Student: What is the target?

Tutor: ClpS from Myxococcia, the adapter that delivers substrates to the ATP-dependent Clp protease.

Student: The target sequence is: MPKKEGALERDLQTLDKPKVQRPRLYEVLLHNDDYTTQEFVVYVLMRFFHHDAAKARQIMLHVHTRGVGVAGVFTYEVAETKAQQTIRFAREHEMPLQASIRAQEGSGGGEGSADGGGRA

The starting antibody Fv is: VH: QVQLQQSGAELVRAGSSVKMSCKASGYDFTSSYMNWVKQRPGQGLEWIGYINPERGFVSYNEKFKGKTTLTVDRSSSTAYMQLRSLTSEDAAVYFCARLVPVGESRRSQSGPSWGQGTTLTVSS VL: DIQMTQTTSSLSASLGDRVTISCRASQDIFDNLNWYQQKPDGTVKLLIYYASNLHSGVPSRFSGSGSGTDYSLTISNLEHEDIATYFCQQSYSQPFTFGGGTKLEIK

Here is the predicted structure of the unmutated complex.
């Protein structure tokens, strides 16, 4: 996966004056481990994150080399669902693959663009 | 310094079961999965499966499901493999092993290691 | 299952020779290929991991190469201690599978 959208595009004090609301976006992260096969990671990225084979492999290699990588970016509830689907599917297939979510830096322009705090 | 010490050779009657052991030392037993590998003359090496010693979680090669059961005793740092309903096809040398982590590109001083093997002979 | 094929089952060479042992996968395994040495006494050790990385403590006269479906182990300057059987193994897909082995003898 290429780099995420940039992080430090301001604008902090103006966040209190939004004109157009966009939902805060969340990244679904895959975490490298020693036992989940590369084939399985590619399959997950294609099935649950809808990447083609070339992109899925690119993300998988990034996860492998960097320890973590972004599988996709979604609204909060969709990201949570994708992460949980990934974990459940992995365990059903005897793979220890882990997934998590985090807020995407700089997303959610307009109202509520600041992090809402405790979102997973 | 990692050692995987396997139990001694077995001669067992067809139709019965056998349980062999693999005692680990020189590393944290729960930090690596334990793999089992079968070697018959002329058949090469076959991966049987692995067990996560920390959680007891097992993954089997489908070919060996129903034939094998992998377990661990964490207090003695020992992995076990049980083979049931023995036939002449089960006569082989069986290894326990720490295999290379999947996709591993790092160097490690406590990396992969194999036990010395347990020879199983099956009598009629 | 991914089939791993070592077409040469045995190989005879002289001390000091360079030999190459081939391994072919039935599909792309994306460098998820390891090489093992089994000595005549049955002991097994890792030589090469991830297609080309030399395992710690293995002499530099061993090297691995290849990609996709085709991989090779090269041993230069053969020594008596290299009498062994050599196996490739893929870790891209479960079940993990091994090649049939190549037995190396020194003339």

Where is the site?

Tutor: It spans the target's N32 to T37 loop, the E94 to P96 loop, and helical residues including Q38, E39, R57 and H64. Numbering is sequential along each chain. Antibody residues are marked heavy or light, and unmarked ones are the target's. Every structure and every verdict on binding here is computed, not measured.

Student: What does heavy G103Y with light Q94L do?

Tutor: Predicted affinity falls. The CDR-H3 tyrosine rests on D34, where glycine only grazed Q38 and H64. The CDR-L3 leucine keeps the M95 contact and adds T37, but light F96 loses T37, so that gain may be just an exchange.

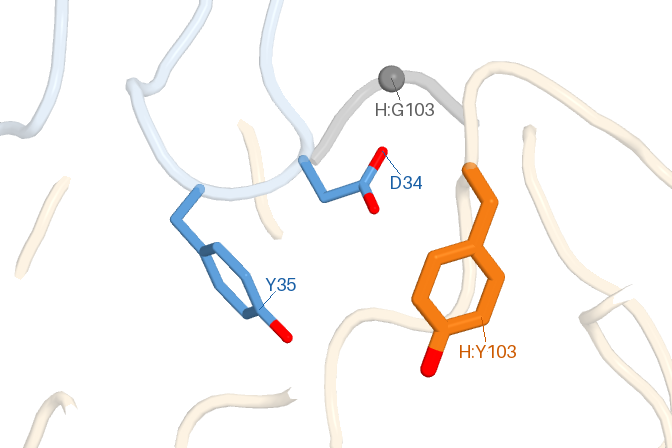
Heavy G103Y near D34 and Y35, with the old binder laid onto the new pose; old side chains are gray, new ones orange and target residues blue. The close-ups each come from a single predicted structure, whose polar contacts are dashed; the text follows the consensus of the predictions, so the two can differ.

Student: And heavy Y33I/V58H?

Tutor: The calculation strongly disfavors it, and yields no reliable pose. Heavy Y33 in CDR-H1 lay against Y35 and made a backbone hydrogen bond to it, while heavy V58 in CDR-H2 hardly reached E94. Losing the ring is the likelier cause.

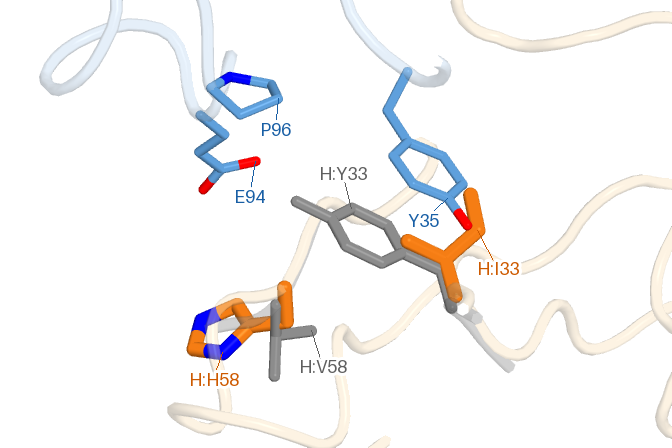
Heavy Y33I/V58H laid onto the earlier pose, with Y35, E94 and P96.

Student: What about heavy V58T with light N32S?

Tutor: This is a much poorer predicted binder, with no dependable pose. Light N32 in CDR-L1 touched and hydrogen-bonded Q38. The shorter serine may cover it less well, though the two mutations cannot be separated.

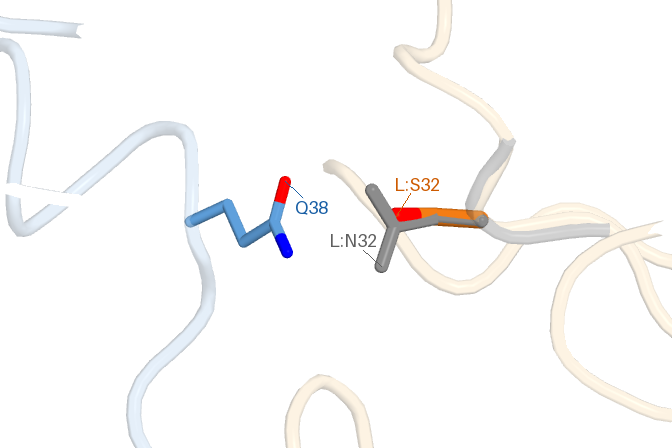
Light N32S laid onto the earlier pose, with Q38.

Student: Heavy Y33L/Y50W/V58K?

Tutor: Predicted affinity drops sharply, and the pose is uncertain. Heavy Y50 in CDR-H2 and heavy V58 were marginal contacts, so suspicion again falls on replacing the ring beside Y35 with an aliphatic side chain.

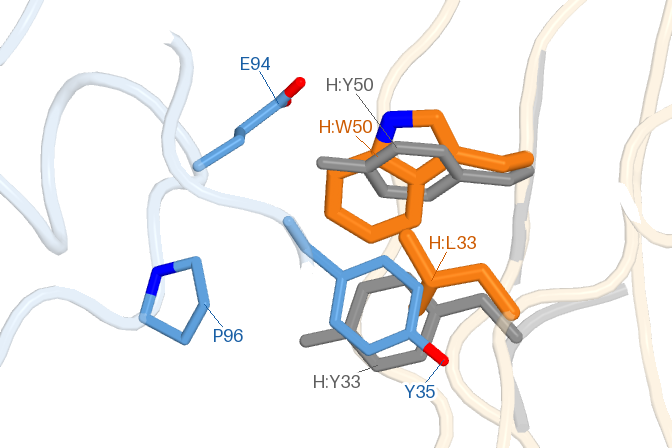
Heavy Y33L/Y50W laid onto the earlier pose, with Y35, E94 and P96.

Student: How does heavy V102K/G103S with light S93R fare?

Tutor: It is expected to reduce affinity. In CDR-H3, valine touched D34, Y35 and T37 and paired backbones with D34. Lysine keeps only the D34 packing, but hydrogen-bonds N32 and the D33 and T36 backbones; heavy S103 adds little. In CDR-L3, arginine turns a hydrogen bond with E39 into a salt bridge. These contacts don't explain the decline.

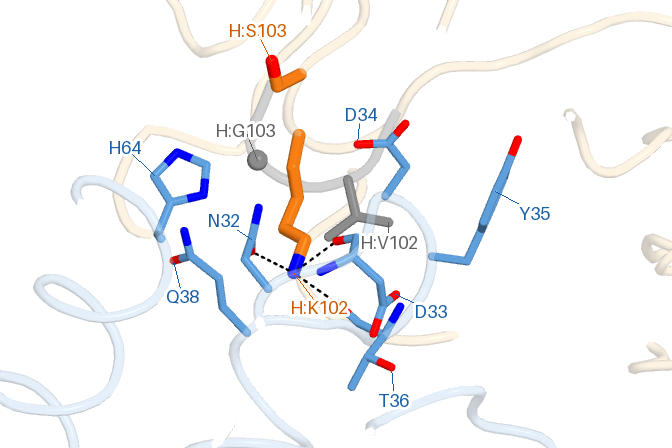
Heavy V102K/G103S beside N32 through T36, Q38 and H64.

Student: Heavy V102T with light Q94K?

Tutor: Predicted affinity rises, and this variant becomes the incumbent. Threonine, valine's polar counterpart, loses some packing but hydrogen-bonds the D34 backbone. Lysine preserves the M95 contact and adds a hydrogen bond to the E94 backbone. Both plausibly suit exposed backbone in acidic loops.

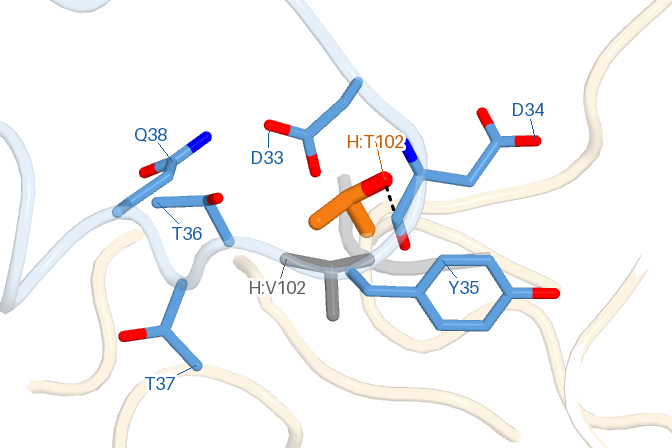
Heavy V102T beside D33 through Q38.

Student: Heavy Y33V with light Y92S?

Tutor: It is a far poorer predicted binder, and cannot be placed with confidence. Two rings go at once: the one against Y35, and the CDR-L3 tyrosine that covered Q38 and E39 while pairing backbones with E39. Small replacements probably leave both surfaces bare.

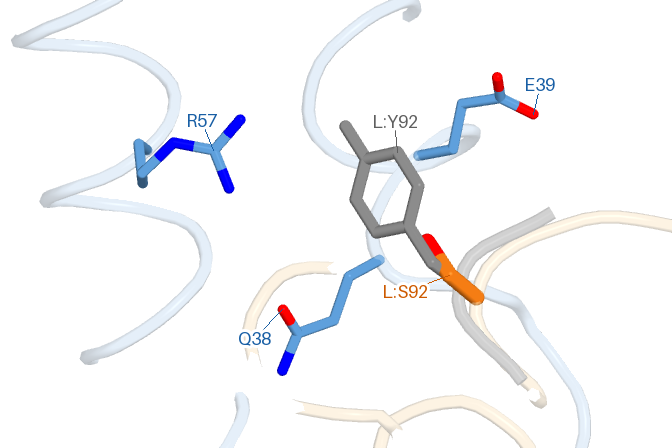
Light Y92S laid onto the earlier pose, with Q38, E39 and R57.

Student: What happens with heavy Y50W/V58T?

Tutor: The calculation favors it, so both mutations carry forward. Heavy Y50 hydrogen-bonded the E94 backbone in the incumbent; tryptophan instead lies against Y35. Heavy T58 stays peripheral, suggesting that the larger ring is responsible. Each mutation appeared earlier in a disfavored variant, so company and background matter.

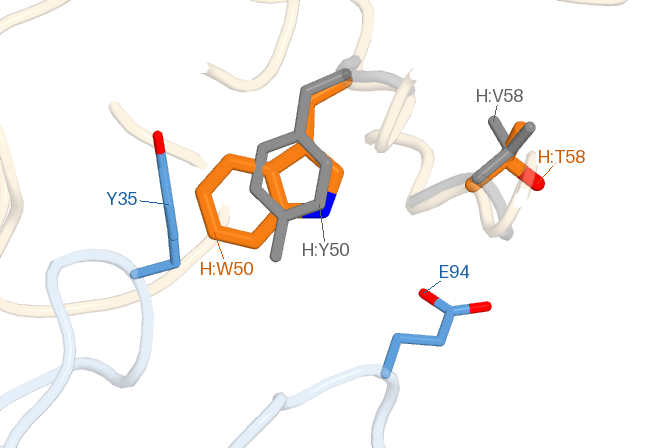
Heavy Y50W/V58T with Y35 and E94.

Student: Heavy S105N/R106P?

Tutor: Predicted affinity declines. The CDR-H3 serine hydrogen-bonded N32 and D34, and the arginine brushed N32, H64 and G67. Neither replacement holds a lasting contact, and heavy T102 loses a contact with Y35. Proline may distort the loop.

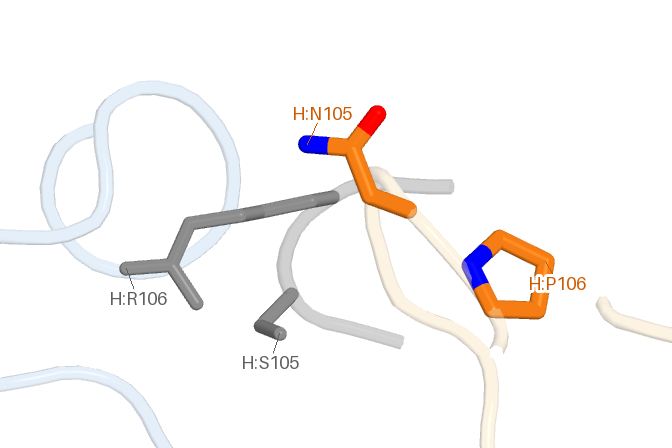
Heavy S105N/R106P, with the old binder laid onto the new pose and no target residue close enough to draw.

Student: And light F30I/Y50S?

Tutor: It is disfavored by the calculation. The CDR-L1 isoleucine keeps phenylalanine's R57 contact and adds L61, and light D28 gains a salt bridge to R57. But the CDR-L2 serine loses tyrosine's faint contacts with Q38 and L61, and heavy T102 leaves Y35. Perhaps the rings fit this helical surface better.

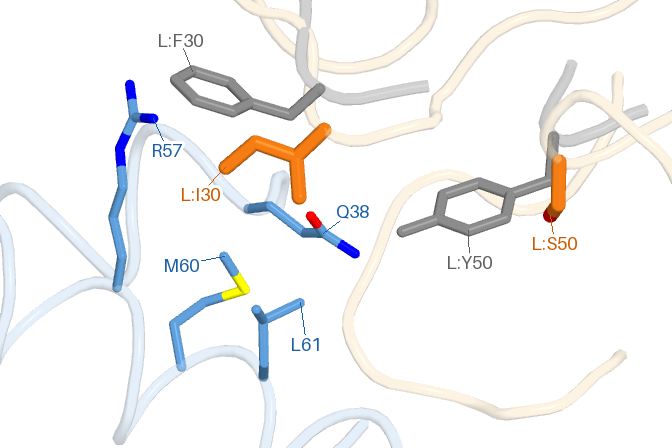
Light F30I/Y50S with Q38, R57, M60 and L61.

Student: Heavy P101K/Q109N with light F30Y?

Tutor: This is expected to enhance affinity and becomes the incumbent. In CDR-H3, proline merely rested on D34. Lysine also pairs backbones with it and hydrogen-bonds N32 and the D33 and T36 backbones. Heavy T102 cedes contacts with this loop, while heavy V100 gains D34 and Y35, and heavy Y33 gains P96.

Light Y30 still lies on R57, and heavy N109 loses a faint D34 contact, so lysine is the likeliest contributor. Heavy K102 reached the same partners in a disfavored variant, so where the lysine comes from may matter.

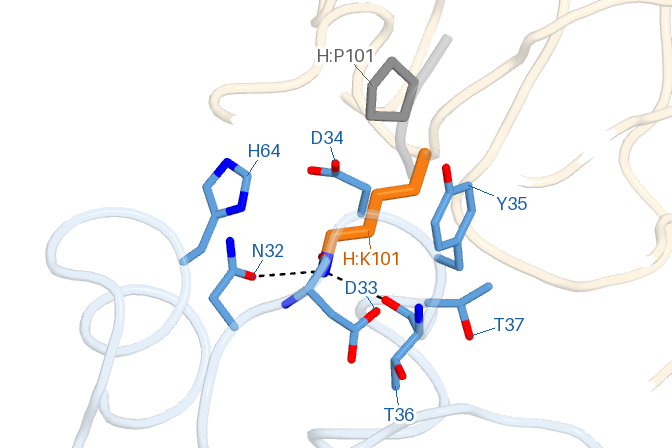
Heavy P101K with N32 through T37 and H64.

Student: Heavy V100R with light K94Y?

Tutor: Predicted affinity falls steeply. The antibody adopts a different pose: arginine forms a salt bridge with D34 and hydrogen-bonds H64, but loses valine's Y35 contact. Tyrosine sits at T65, away from lysine's partners E94 and M95. The new bonds apparently cannot repay the lost arrangement.

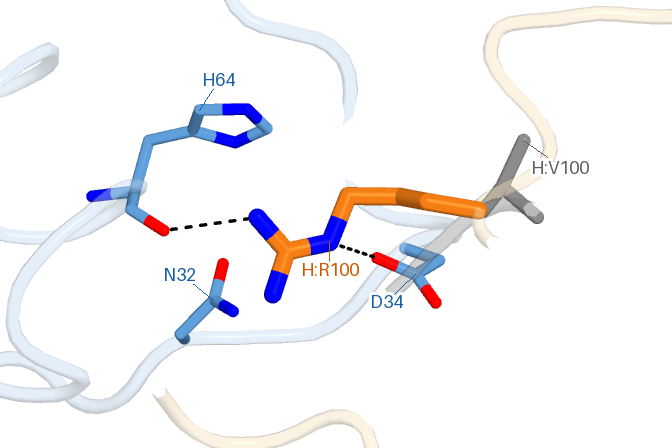
Heavy V100R with N32, D34 and H64, the old binder laid onto the new pose.

Student: Heavy S32M/W50V/S59Y?

Tutor: The calculation disfavors it heavily. Valine loses tryptophan's Y35 contact, and the CDR-H2 tyrosine touches E94 without serine's hydrogen bond. Light K94 loses its E94 bond too, and light F96 leaves T37. The CDR-H1 methionine stays marginal, so the CDR-H2 changes are the likelier cause.

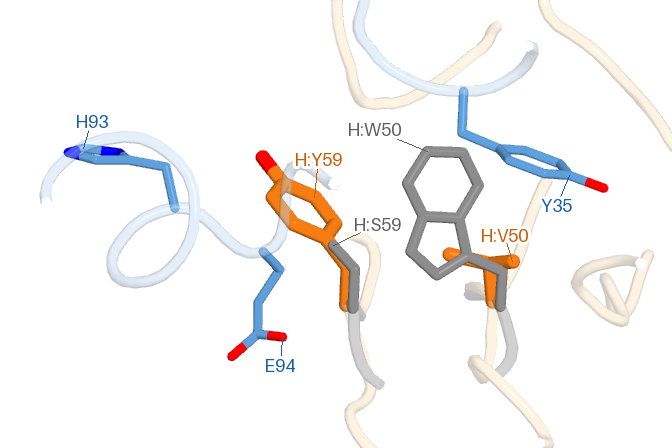
Heavy S59Y/W50V with Y35, H93 and E94.

Student: Light N32S/K94Y/F96Y?

Tutor: It is a poorer predicted binder. Serine still hydrogen-bonds Q38 but no longer nestles against it. Light Y94 keeps M95 and trades the E94 bond for one to the Y35 backbone, also touching Y35 and T37. Meanwhile light Y96 loses T37 and heavy W50 loses Y35, as though the new ring displaces them.

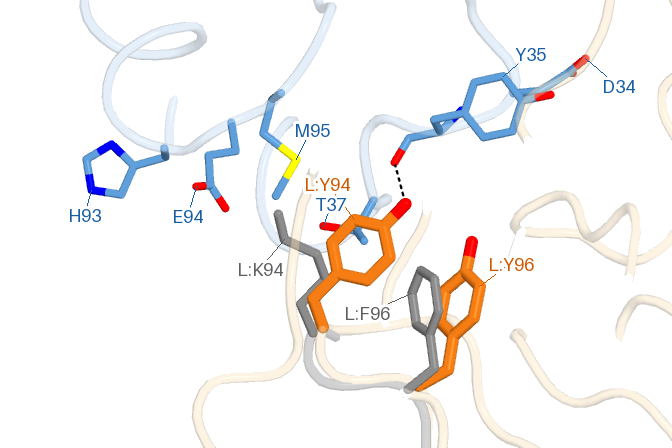
Light K94Y/F96Y with D34, Y35, T37 and H93 through M95.

Student: Heavy Y33F with light Y30E?

Tutor: It is expected to reduce affinity. Phenylalanine preserves tyrosine's contacts with Y35 and P96, and glutamate adds a salt bridge to R57, though heavy V100 loses Y35. An exposed ion pair may be worth less than a ring against arginine, but the missing heavy-chain hydroxyl could also matter.

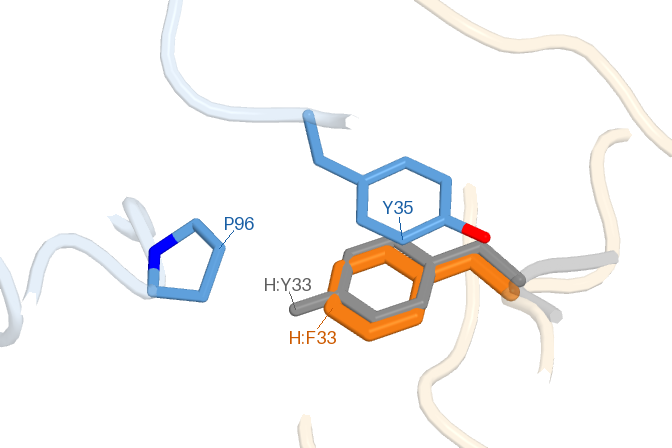
Heavy Y33F with Y35 and P96.

Student: Light Y30S/Y92Q/S93T?

Tutor: Predicted affinity drops greatly, and no trustworthy pose emerges. The variant removes the rings over R57 and over Q38 and E39, and alters the serine that hydrogen-bonded E39. Lost aromatic surface is a plausible cause.

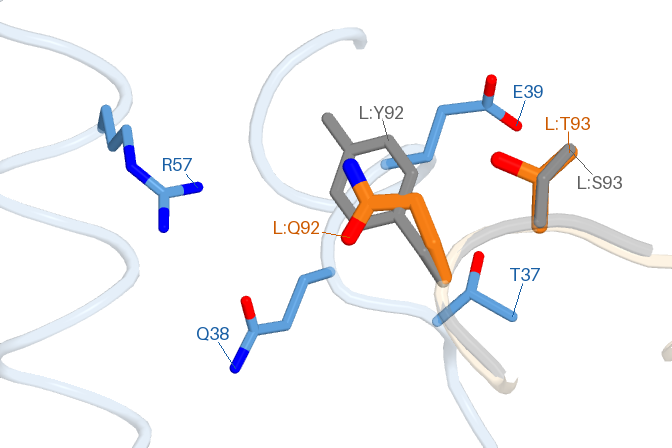
Light Y92Q/S93T laid onto the earlier pose, with T37, Q38, E39 and R57.

Student: Heavy S31Y with light Q27Y?

Tutor: Predicted affinity is essentially unchanged, and the incumbent stays. In CDR-H1, tyrosine only skims Y35, as serine did. In CDR-L1, it loses glutamine's faint E39 contact. Both positions seem too peripheral for a ring to help.

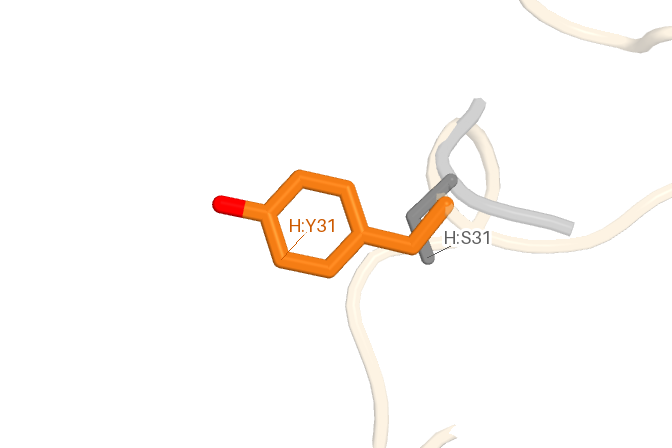
Heavy S31Y, with no target residue close enough to draw.

Student: Which design is best overall?

Tutor: The one carrying heavy Y50W/V58T/P101K/V102T/Q109N and light F30Y/Q94K. It is a far better predicted binder than the start, with a confidently modelled interface.

Its sequence is: VH: QVQLQQSGAELVRAGSSVKMSCKASGYDFTSSYMNWVKQRPGQGLEWIGWINPERGFTSYNEKFKGKTTLTVDRSSSTAYMQLRSLTSEDAAVYFCARLVKTGESRRSNSGPSWGQGTTLTVSS VL: DIQMTQTTSSLSASLGDRVTISCRASQDIYDNLNWYQQKPDGTVKLLIYYASNLHSGVPSRFSGSGSGTDYSLTISNLEHEDIATYFCQQSYSKPFTFGGGTKLEIK

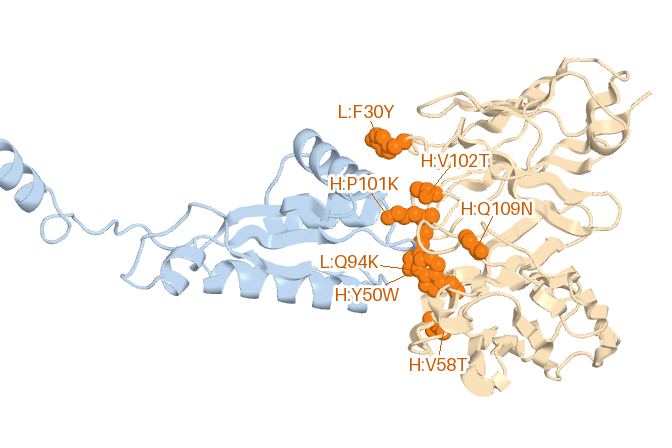
The final complex, with the target pale blue, the binder pale orange and side chains differing from the start as orange spheres.

Student: So what does this target want from a binder?

Tutor: The predictions favor surrounding Y35 with aromatic heavy Y33 and W50 and compact heavy V100. The acidic loop around D34 suits heavy K101, reaching its backbone, supported by small hydroxyl-bearing heavy S105, with heavy T102 now against H64. E94 takes hydrogen bonds from heavy S59 and light K94, whose long side chain also lies on M95.

On the helices, they favor rings at light Y30 against R57 and light Y92 over Q38 and E39, with hydrogen bonds from light N32 and Y50 to Q38 and light S93 to E39. Light F96 covers T37.

They disfavor variants that strip those rings, put tyrosine or leucine at light 94, or disturb heavy S105 and R106, and an added salt bridge is no assurance of better predicted affinity. Since mutations always came in groups, each single-position preference remains an inference.